The target was a putative U5 small nuclear ribonucleoprotein helicase from Spirurina, possibly a single domain of it.

Target sequence: MAHVCLEKVLWCLQATELGRIASHFYCTYETMQTYNQLLKATATEIDLFRIFSMSAEFKHIMVREEEKLELQKLAEHVPVPIKESLEESSAKVNVLLQAYISQLKLEGFALQSDMVFISQSAGRLFRALFEIVLWRGWAHLAQVCDFL

Starting nanobody, numbered sequentially along the chain: QVQLVESGGGSVQAGGSLRLSCAASGRTSLIAVMAWFRQAPGKERENVAVIKWYDGNTYYAESVKGRFTISRDNAKNTVYLQMNSLKPEDTAVYYCAASLLEGRGDFGPEDANYWGQGTQVTVSS

Modelled complex:
């Protein structure tokens, strides 16, 4: 006997849609879970960059001691404020993404390499964020995601 | 993952004071907002006080302004609620909440990513 519970049906529909978006944009399930759990209608532009920076695809990127001064200088010039500590790996990802978008010049070779890696994934990851926002009907956030 | 543990609840007579603590552990470096909520029997959980982590701005429910103070100790990843001039209507379970997003507008229960298990505060006449 099929026992249909509204909560189970809603959960299945959510998992199916998140799975479709993940498959279409080649995002890990871990990244999609992060986006789904953290995105809220009240999210700001600052919040969206932070959420992107927590993507599982970037978990191997770490802050090197010799990079700290350059990251601090870059953070002063990025268009969206960096609120978290620059010792956090996600803060580095945030800074480098914004440096890429703003075409800021990097001096460190390793920083340039990390920025290139981030830029190769950025388009598809932001498109995945955009699709989640559209699926949830948050037009104001869709406008921010579309900018990128 | 973040865990929140409240402490400092108890019983006190009207006019008295209590100080609640909320210790955060786990991935705490990413917390953007911490807040205190309370829930009296038969009532909905309501916001009491909010602290924005990075700029330190605080916000209070109208019913507690001037009596309650939210503060933080970044070194201990701990948020406090100093409750002075307590009244019987302050009796409730007090919950600590945290969000990884700063957000805009008022901070409601739906904005919290993590919750503590709650601590009872009882104010007797």

All structures and effects on binding described here came from computational prediction, and none was measured.

The first trial made the edit L30F in the binder's CDR1. L30 lay against the target's M54 and formed a backbone hydrogen bond to R50, both helical residues. Once L30F was in the sequence, predicted affinity was far lower. The model could no longer place the binder reliably, so there were no new contacts to read. A rigid ring may have fitted this spot less well than leucine, and the starting design was kept.

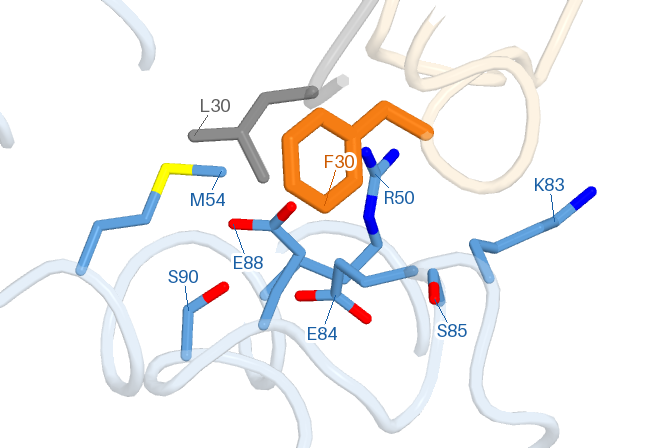
L30F near the target's R50, M54 and E88, with the old side chain in gray, the new one in orange and target residues in blue. Here and below, any dashes link polar atoms that lie close in one sampled model; the text counts only contacts that most of the models share.

Trial 2 tried D111W in CDR3, where the aspartate was hydrogen-bonded to T42 in a target loop. The prediction was that this edit would compromise binding. Again the position of the binder was uncertain. Replacing a small acid with the bulkiest side chain may have crowded the loop, and the edit was dropped.

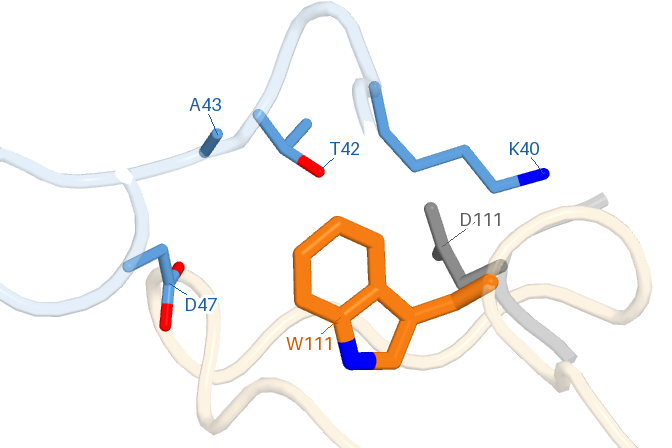
D111W with the target's K40, T42, A43 and D47.

Trial 3 made L101I, also in CDR3. The leucine rested on the target's helical D47 and I51. For the L101I variant, predicted binding improved. Isoleucine kept those contacts and also reached the target's K40 and A43, although binder E102 lost its salt bridge to target K83 and binder D111 its hydrogen bond to target T42. Isoleucine branches closer to the backbone than leucine, and that shape probably suited the surface between helix and loop. L101I was carried forward.

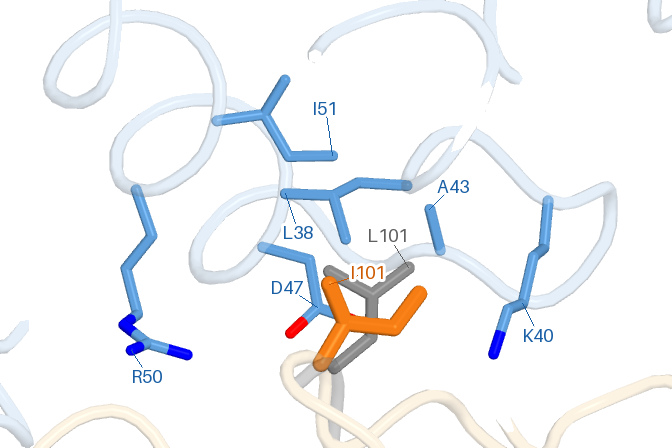
L101I among the target's L38, K40, A43, D47, R50 and I51.

Trial 4 combined two CDR3 edits, S99D and R104D. S99 was hydrogen-bonded to the target's K40, while R104 lay against the target's T42 and T44 and shared a backbone-to-backbone hydrogen bond with T42. Taken as a pair, the edits were expected to give tighter binding than the best design so far.

D99 formed a salt bridge with K40, and D104 kept the backbone bond and the T44 contact. Elsewhere, binder I101 gained a backbone hydrogen bond to K40 but left target A43, binder L30 met target E88, and binder N113 settled against target Q37. Extra negative charge plausibly suited the region around the lysine, but neither edit could be credited separately. Both were carried forward.

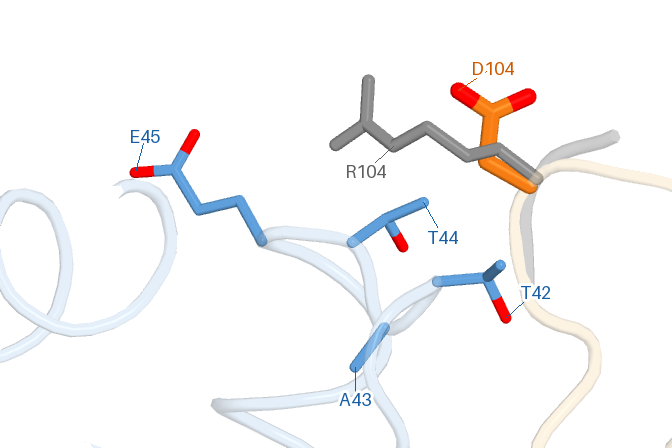
R104D beside the target's T42, A43, T44 and E45.

Trial 5 tested N113W in CDR3. The asparagine lay against the target's helical Q37 and donated a hydrogen bond to its backbone. With N113W in the sequence, computed affinity fell sharply. No dependable arrangement of the complex emerged. Tryptophan probably could not reproduce the close polar fit of the small amide, and N113 stayed.

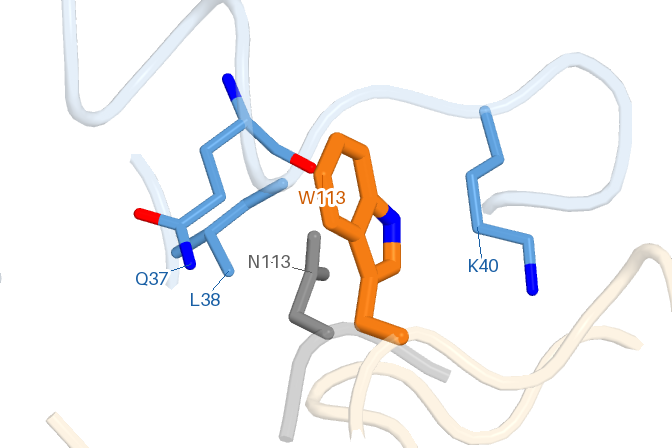
N113W with the target's Q37, L38 and K40.

Trial 6 made N113D, replacing the same amide at the target's Q37 with an acid of similar size. Binding was predicted to suffer if this edit were made. D113 turned to a salt bridge with the target's K40, and the binder shifted. Its D55, L100 and I101 gained contacts with the target's K83, Q37 and A43, respectively, while its S29 and L30 lost hold of target E88. Aspartate cannot donate a hydrogen bond to a backbone carbonyl, and the new salt bridges apparently did not make up for the losses. The edit was discarded.

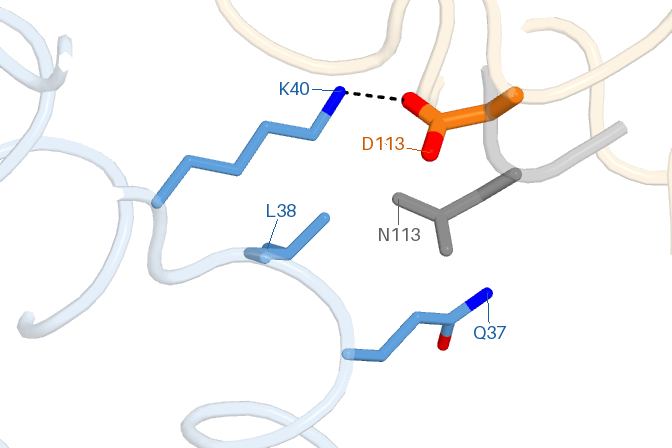
N113D with the target's Q37, L38 and K40.

Trial 7 introduced F107Q at a CDR3 residue that only grazed the target's K40. For this variant, modelled binding deteriorated. Glutamine made no consistent contact with the target, and its neighbours rearranged. Binder I101 lost target L38 and the backbone bond to K40, and binder D104 lost target T44, despite new contacts from the binder's I101, E102 and D111. The ring may have helped hold CDR3 in shape, so a residue can matter with little direct contact. F107 was retained.

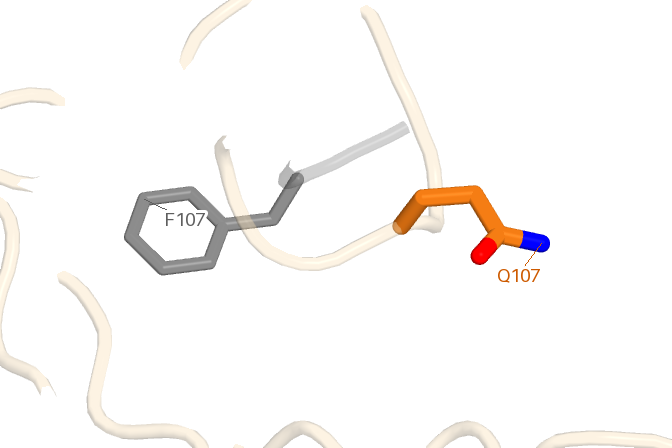
F107Q, with the old binder laid onto the new pose and no target residue near enough to be drawn.

Trial 8 moved to CDR2 with Y54Q. The tyrosine was hydrogen-bonded to the target's R50 and lay across its loop residues K83 and E84. Taken alone, Y54Q was expected to bind less tightly than the best design so far. Glutamine touched K83 and bonded to its backbone, but lost R50 and E84. The binder's backbone bond to target K40 also passed from I101 to D111. A flexible polar chain probably covered this patch less well than a flat ring, and the edit was dropped.

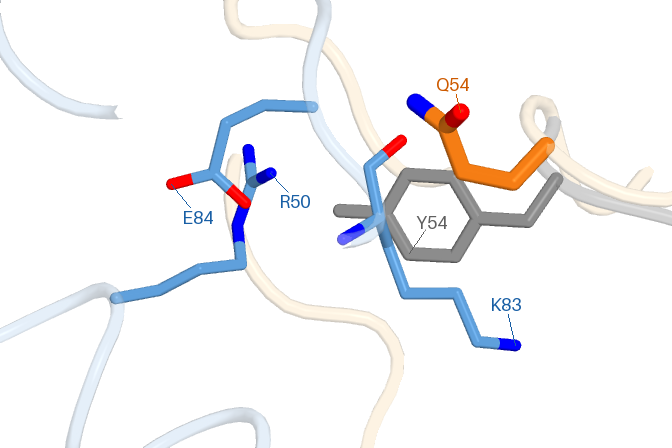
Y54Q with the target's R50, K83 and E84.

Trial 9 paired L30Y with G103F in CDR3. L30 touched the target's E88 and made a backbone hydrogen bond to its R50, while the backbone of G103 bonded to the target's D47. Once both edits were in, predicted affinity was much lower. The model found no convincing placement. Glycine allows close approaches and backbone angles that phenylalanine does not, but the ring at position 30 could equally have been responsible. Neither edit was kept.

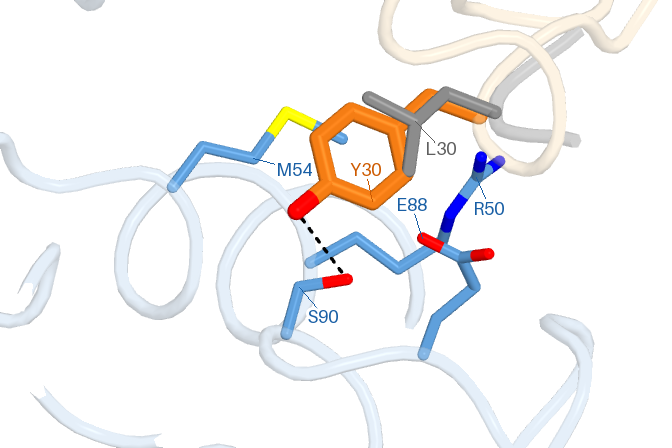
L30Y with the target's R50, M54, E88 and S90.

Trial 10 made Y114F at the end of CDR3, where the tyrosine just brushed the target's Q37. The model suggested that this edit would leave binding essentially untouched. Phenylalanine brushed Q37 in the same way, so the hydroxyl seemed to contribute little. The best design so far kept its tyrosine.

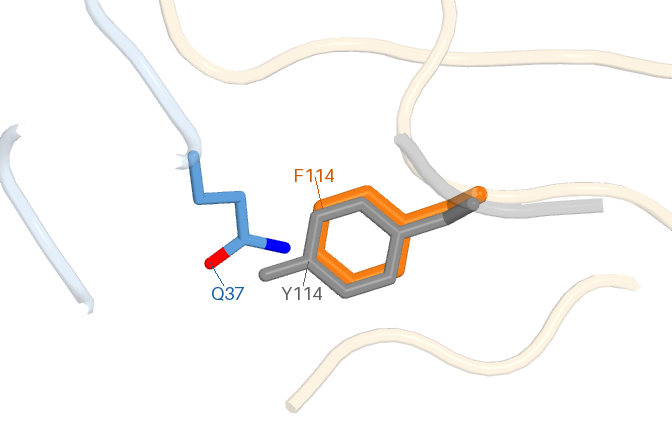
Y114F beside the target's Q37.

Trial 11 tested I101P. The isoleucine nestled against the target's L38, K40, D47 and I51, with a backbone hydrogen bond to K40. For the I101P variant, predicted binding deteriorated severely. The binder had no reliable position on the target. Proline lacks a backbone NH, restricts the loop's shape and offers less hydrophobic reach, any of which could have disrupted this closely fitted site. I101 stayed.

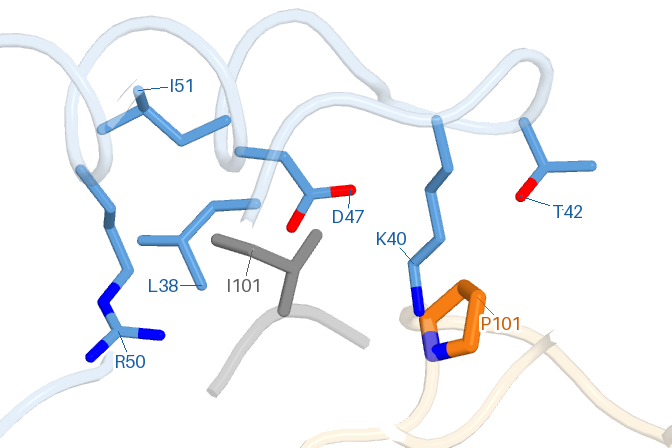
I101P, with the variant laid onto the earlier design's pose, among the target's L38, K40, T42, D47, R50 and I51.

Trial 12 made E102L in CDR3, where the glutamate had only marginal contact with the target's K40 and D47. On its own, this variant was expected to bind more weakly than the best design so far. Leucine made only faint contact with D47. The contacts did not explain the decline, though a hydrophobic side chain may have been poorly suited to these charged surroundings. The edit was not kept.

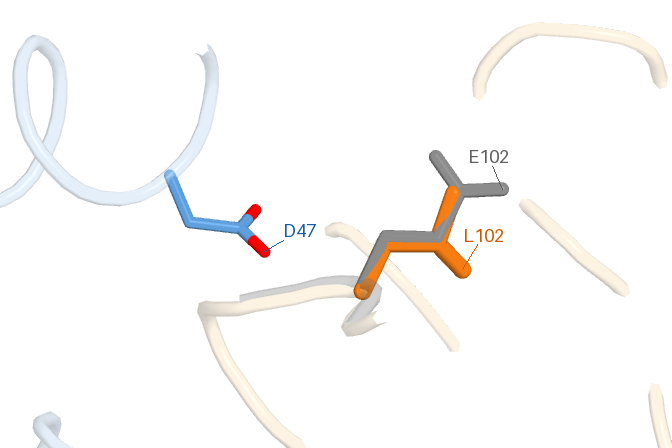
E102L beside the target's D47.

Trial 13 tried N113H, replacing the asparagine that touched the target's Q37 and bonded to its backbone. With histidine in place, computed affinity was lower. The ring still lay against Q37, but the hydrogen bond was gone. This suggested that the position needed a donor with the right reach and angle, and N113 was retained.

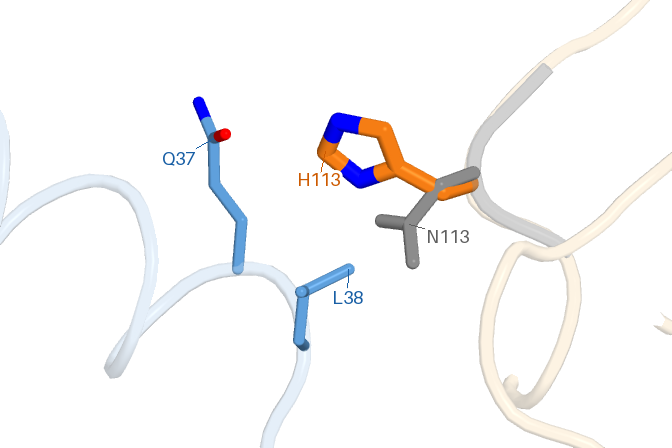
N113H with the target's Q37 and L38.

Trial 14 made Y54D, removing the tyrosine that bonded to the target's R50 and covered its K83 and E84. This edit was predicted to impair binding. Aspartate touched K83 and formed a salt bridge with it, as did binder E102, but position 54 lost R50 and E84. The backbone bond to target K40 again moved from binder I101 to D111. Charge pairing at an exposed lysine apparently could not replace a broad ring contact, and the edit was dropped.

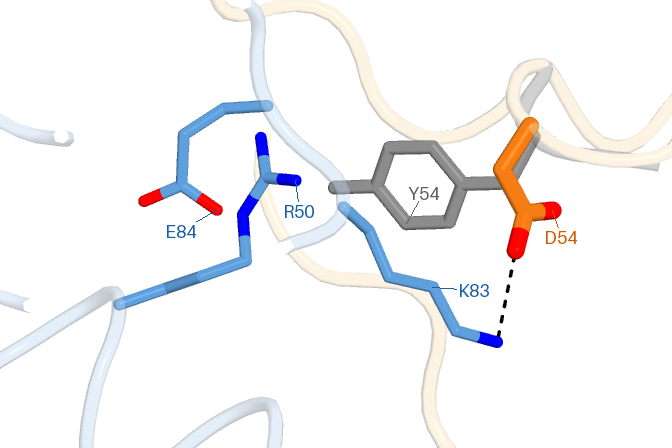
Y54D with the target's R50, K83 and E84.

Trial 15 made Y54F, taking only the hydroxyl from the tyrosine that contacted the target's R50, K83 and E84. For the Y54F variant, modelled binding improved. Phenylalanine gave up the hydrogen bond and lay against R50 instead, while keeping K83 and E84. Binder D111 gained a backbone bond to target K40, this time without I101 losing its own. Long charged side chains have nonpolar stems, and a plain ring probably sat well against them. Y54F was carried forward.

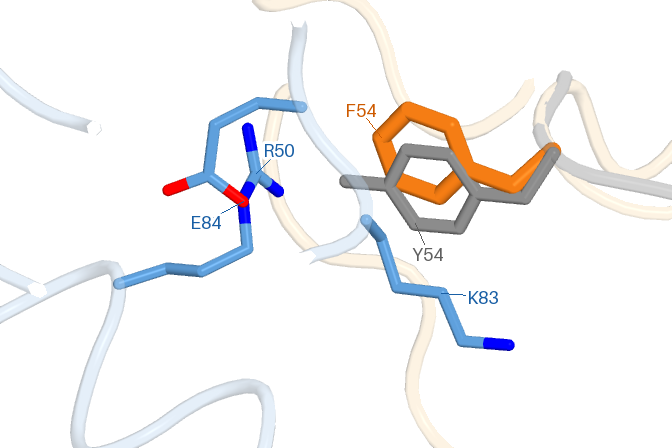
Y54F with the target's R50, K83 and E84.

Trial 16 combined L30Y and F54W. L30 touched the target's M54 and E88 and bonded through its backbone to R50, while F54 rested on the target's R50, K83 and E84. Together, the edits were expected to give looser binding than the best design so far. Y30 lost M54 and W54 lost E84, with their other contacts preserved. The larger side chains thus reached fewer partners, which suggested a poorer fit, though their effects could not be separated. Both were discarded.

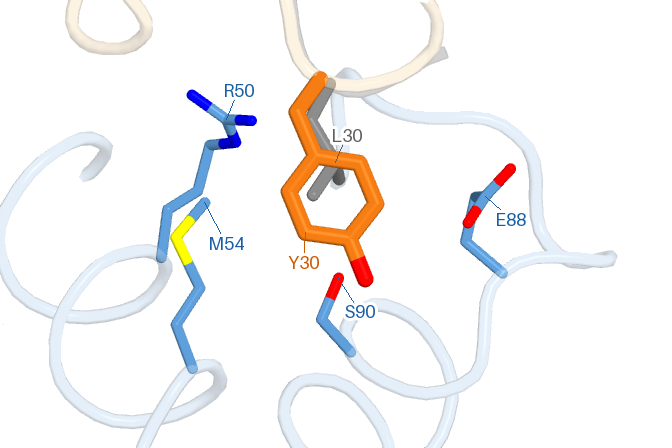
L30Y near the target's R50, M54, E88 and S90.

Trial 17 paired L30F with F54E. The leucine contacted the target's R50, M54 and E88, and the phenylalanine its R50, K83 and E84. Once these edits were in the sequence, predicted affinity dropped steeply. The model could not settle on a complex. L30F had done similar harm alone, and an acid at position 54 had also fared poorly, so either could have contributed. Neither was kept.

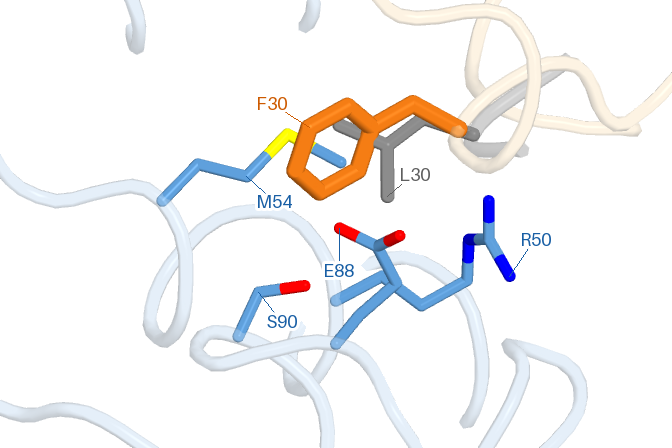
L30F near the target's R50, M54, E88 and S90.

Trial 18 made G103V and N113M. G103 bonded through its backbone to the target's D47, and N113 lay against the target's Q37 and bonded to its backbone. Binding was predicted to be badly compromised by the pair. No trustworthy placement remained. Valine may have strained the loop, and methionine lacks a side-chain hydrogen-bond donor, but the trial could not tell these explanations apart. Both edits were dropped.

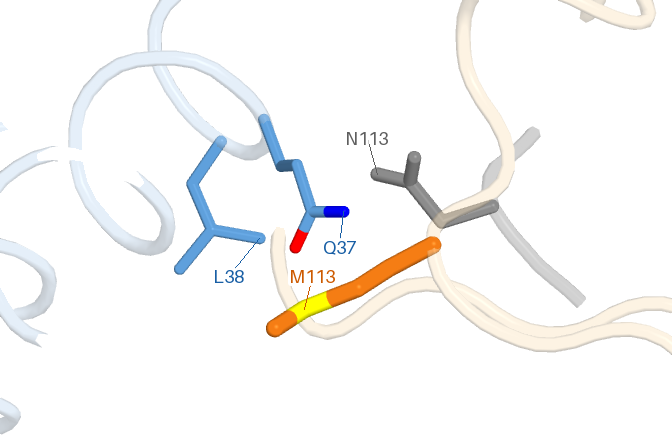
N113M with the target's Q37 and L38.

The best design overall came from trial 15 and carried Y54F, S99D, L101I and R104D. Its interface was modelled with confidence, and it was predicted to bind far better than the starting nanobody.

Final sequence: QVQLVESGGGSVQAGGSLRLSCAASGRTSLIAVMAWFRQAPGKERENVAVIKWFDGNTYYAESVKGRFTISRDNAKNTVYLQMNSLKPEDTAVYYCAADLIEGDGDFGPEDANYWGQGTQVTVSS

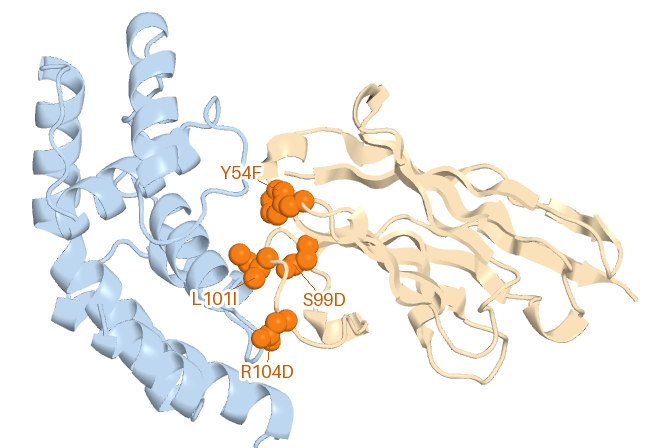
The whole final complex, with the target in pale blue, the binder in pale orange and the side chains that differ from the start as orange spheres.

For this target, the predictions favored an interface built around the binder's CDR3. Its hydrophobic centre was L100 against target L38, together with isoleucine at 101 against target L38, K40, D47 and I51. Backbone hydrogen bonds ran from binder L100 to target R50, from I101 and D111 to target K40, from E102 and G103 to target D47, and from D104 to target T42. Aspartates at binder positions 99 and 104 were favored as a pair, with D99 meeting the charge of K40. Position 113 did best as asparagine, bonded to the backbone of target Q37.

Outside CDR3, the predictions favored phenylalanine at binder position 54, spanning the target's R50, K83 and E84, and leucine at 30, against the target's M54 and E88. The binder's R27 and S29 added a salt bridge and a hydrogen bond to E88, though neither was varied.

The predictions argued against proline at binder position 101, leucine at 102, glutamine at 107, tryptophan at 111, and glutamine or aspartate at 54. Every variant with a ring at 30 or a replacement for N113 also fared worse. So did those replacing G103, although that residue was only ever changed alongside another. Across these trials, side chains that fitted closely and preserved the backbone bonds were generally favored over added bulk, and a new salt bridge did not by itself ensure better predicted binding.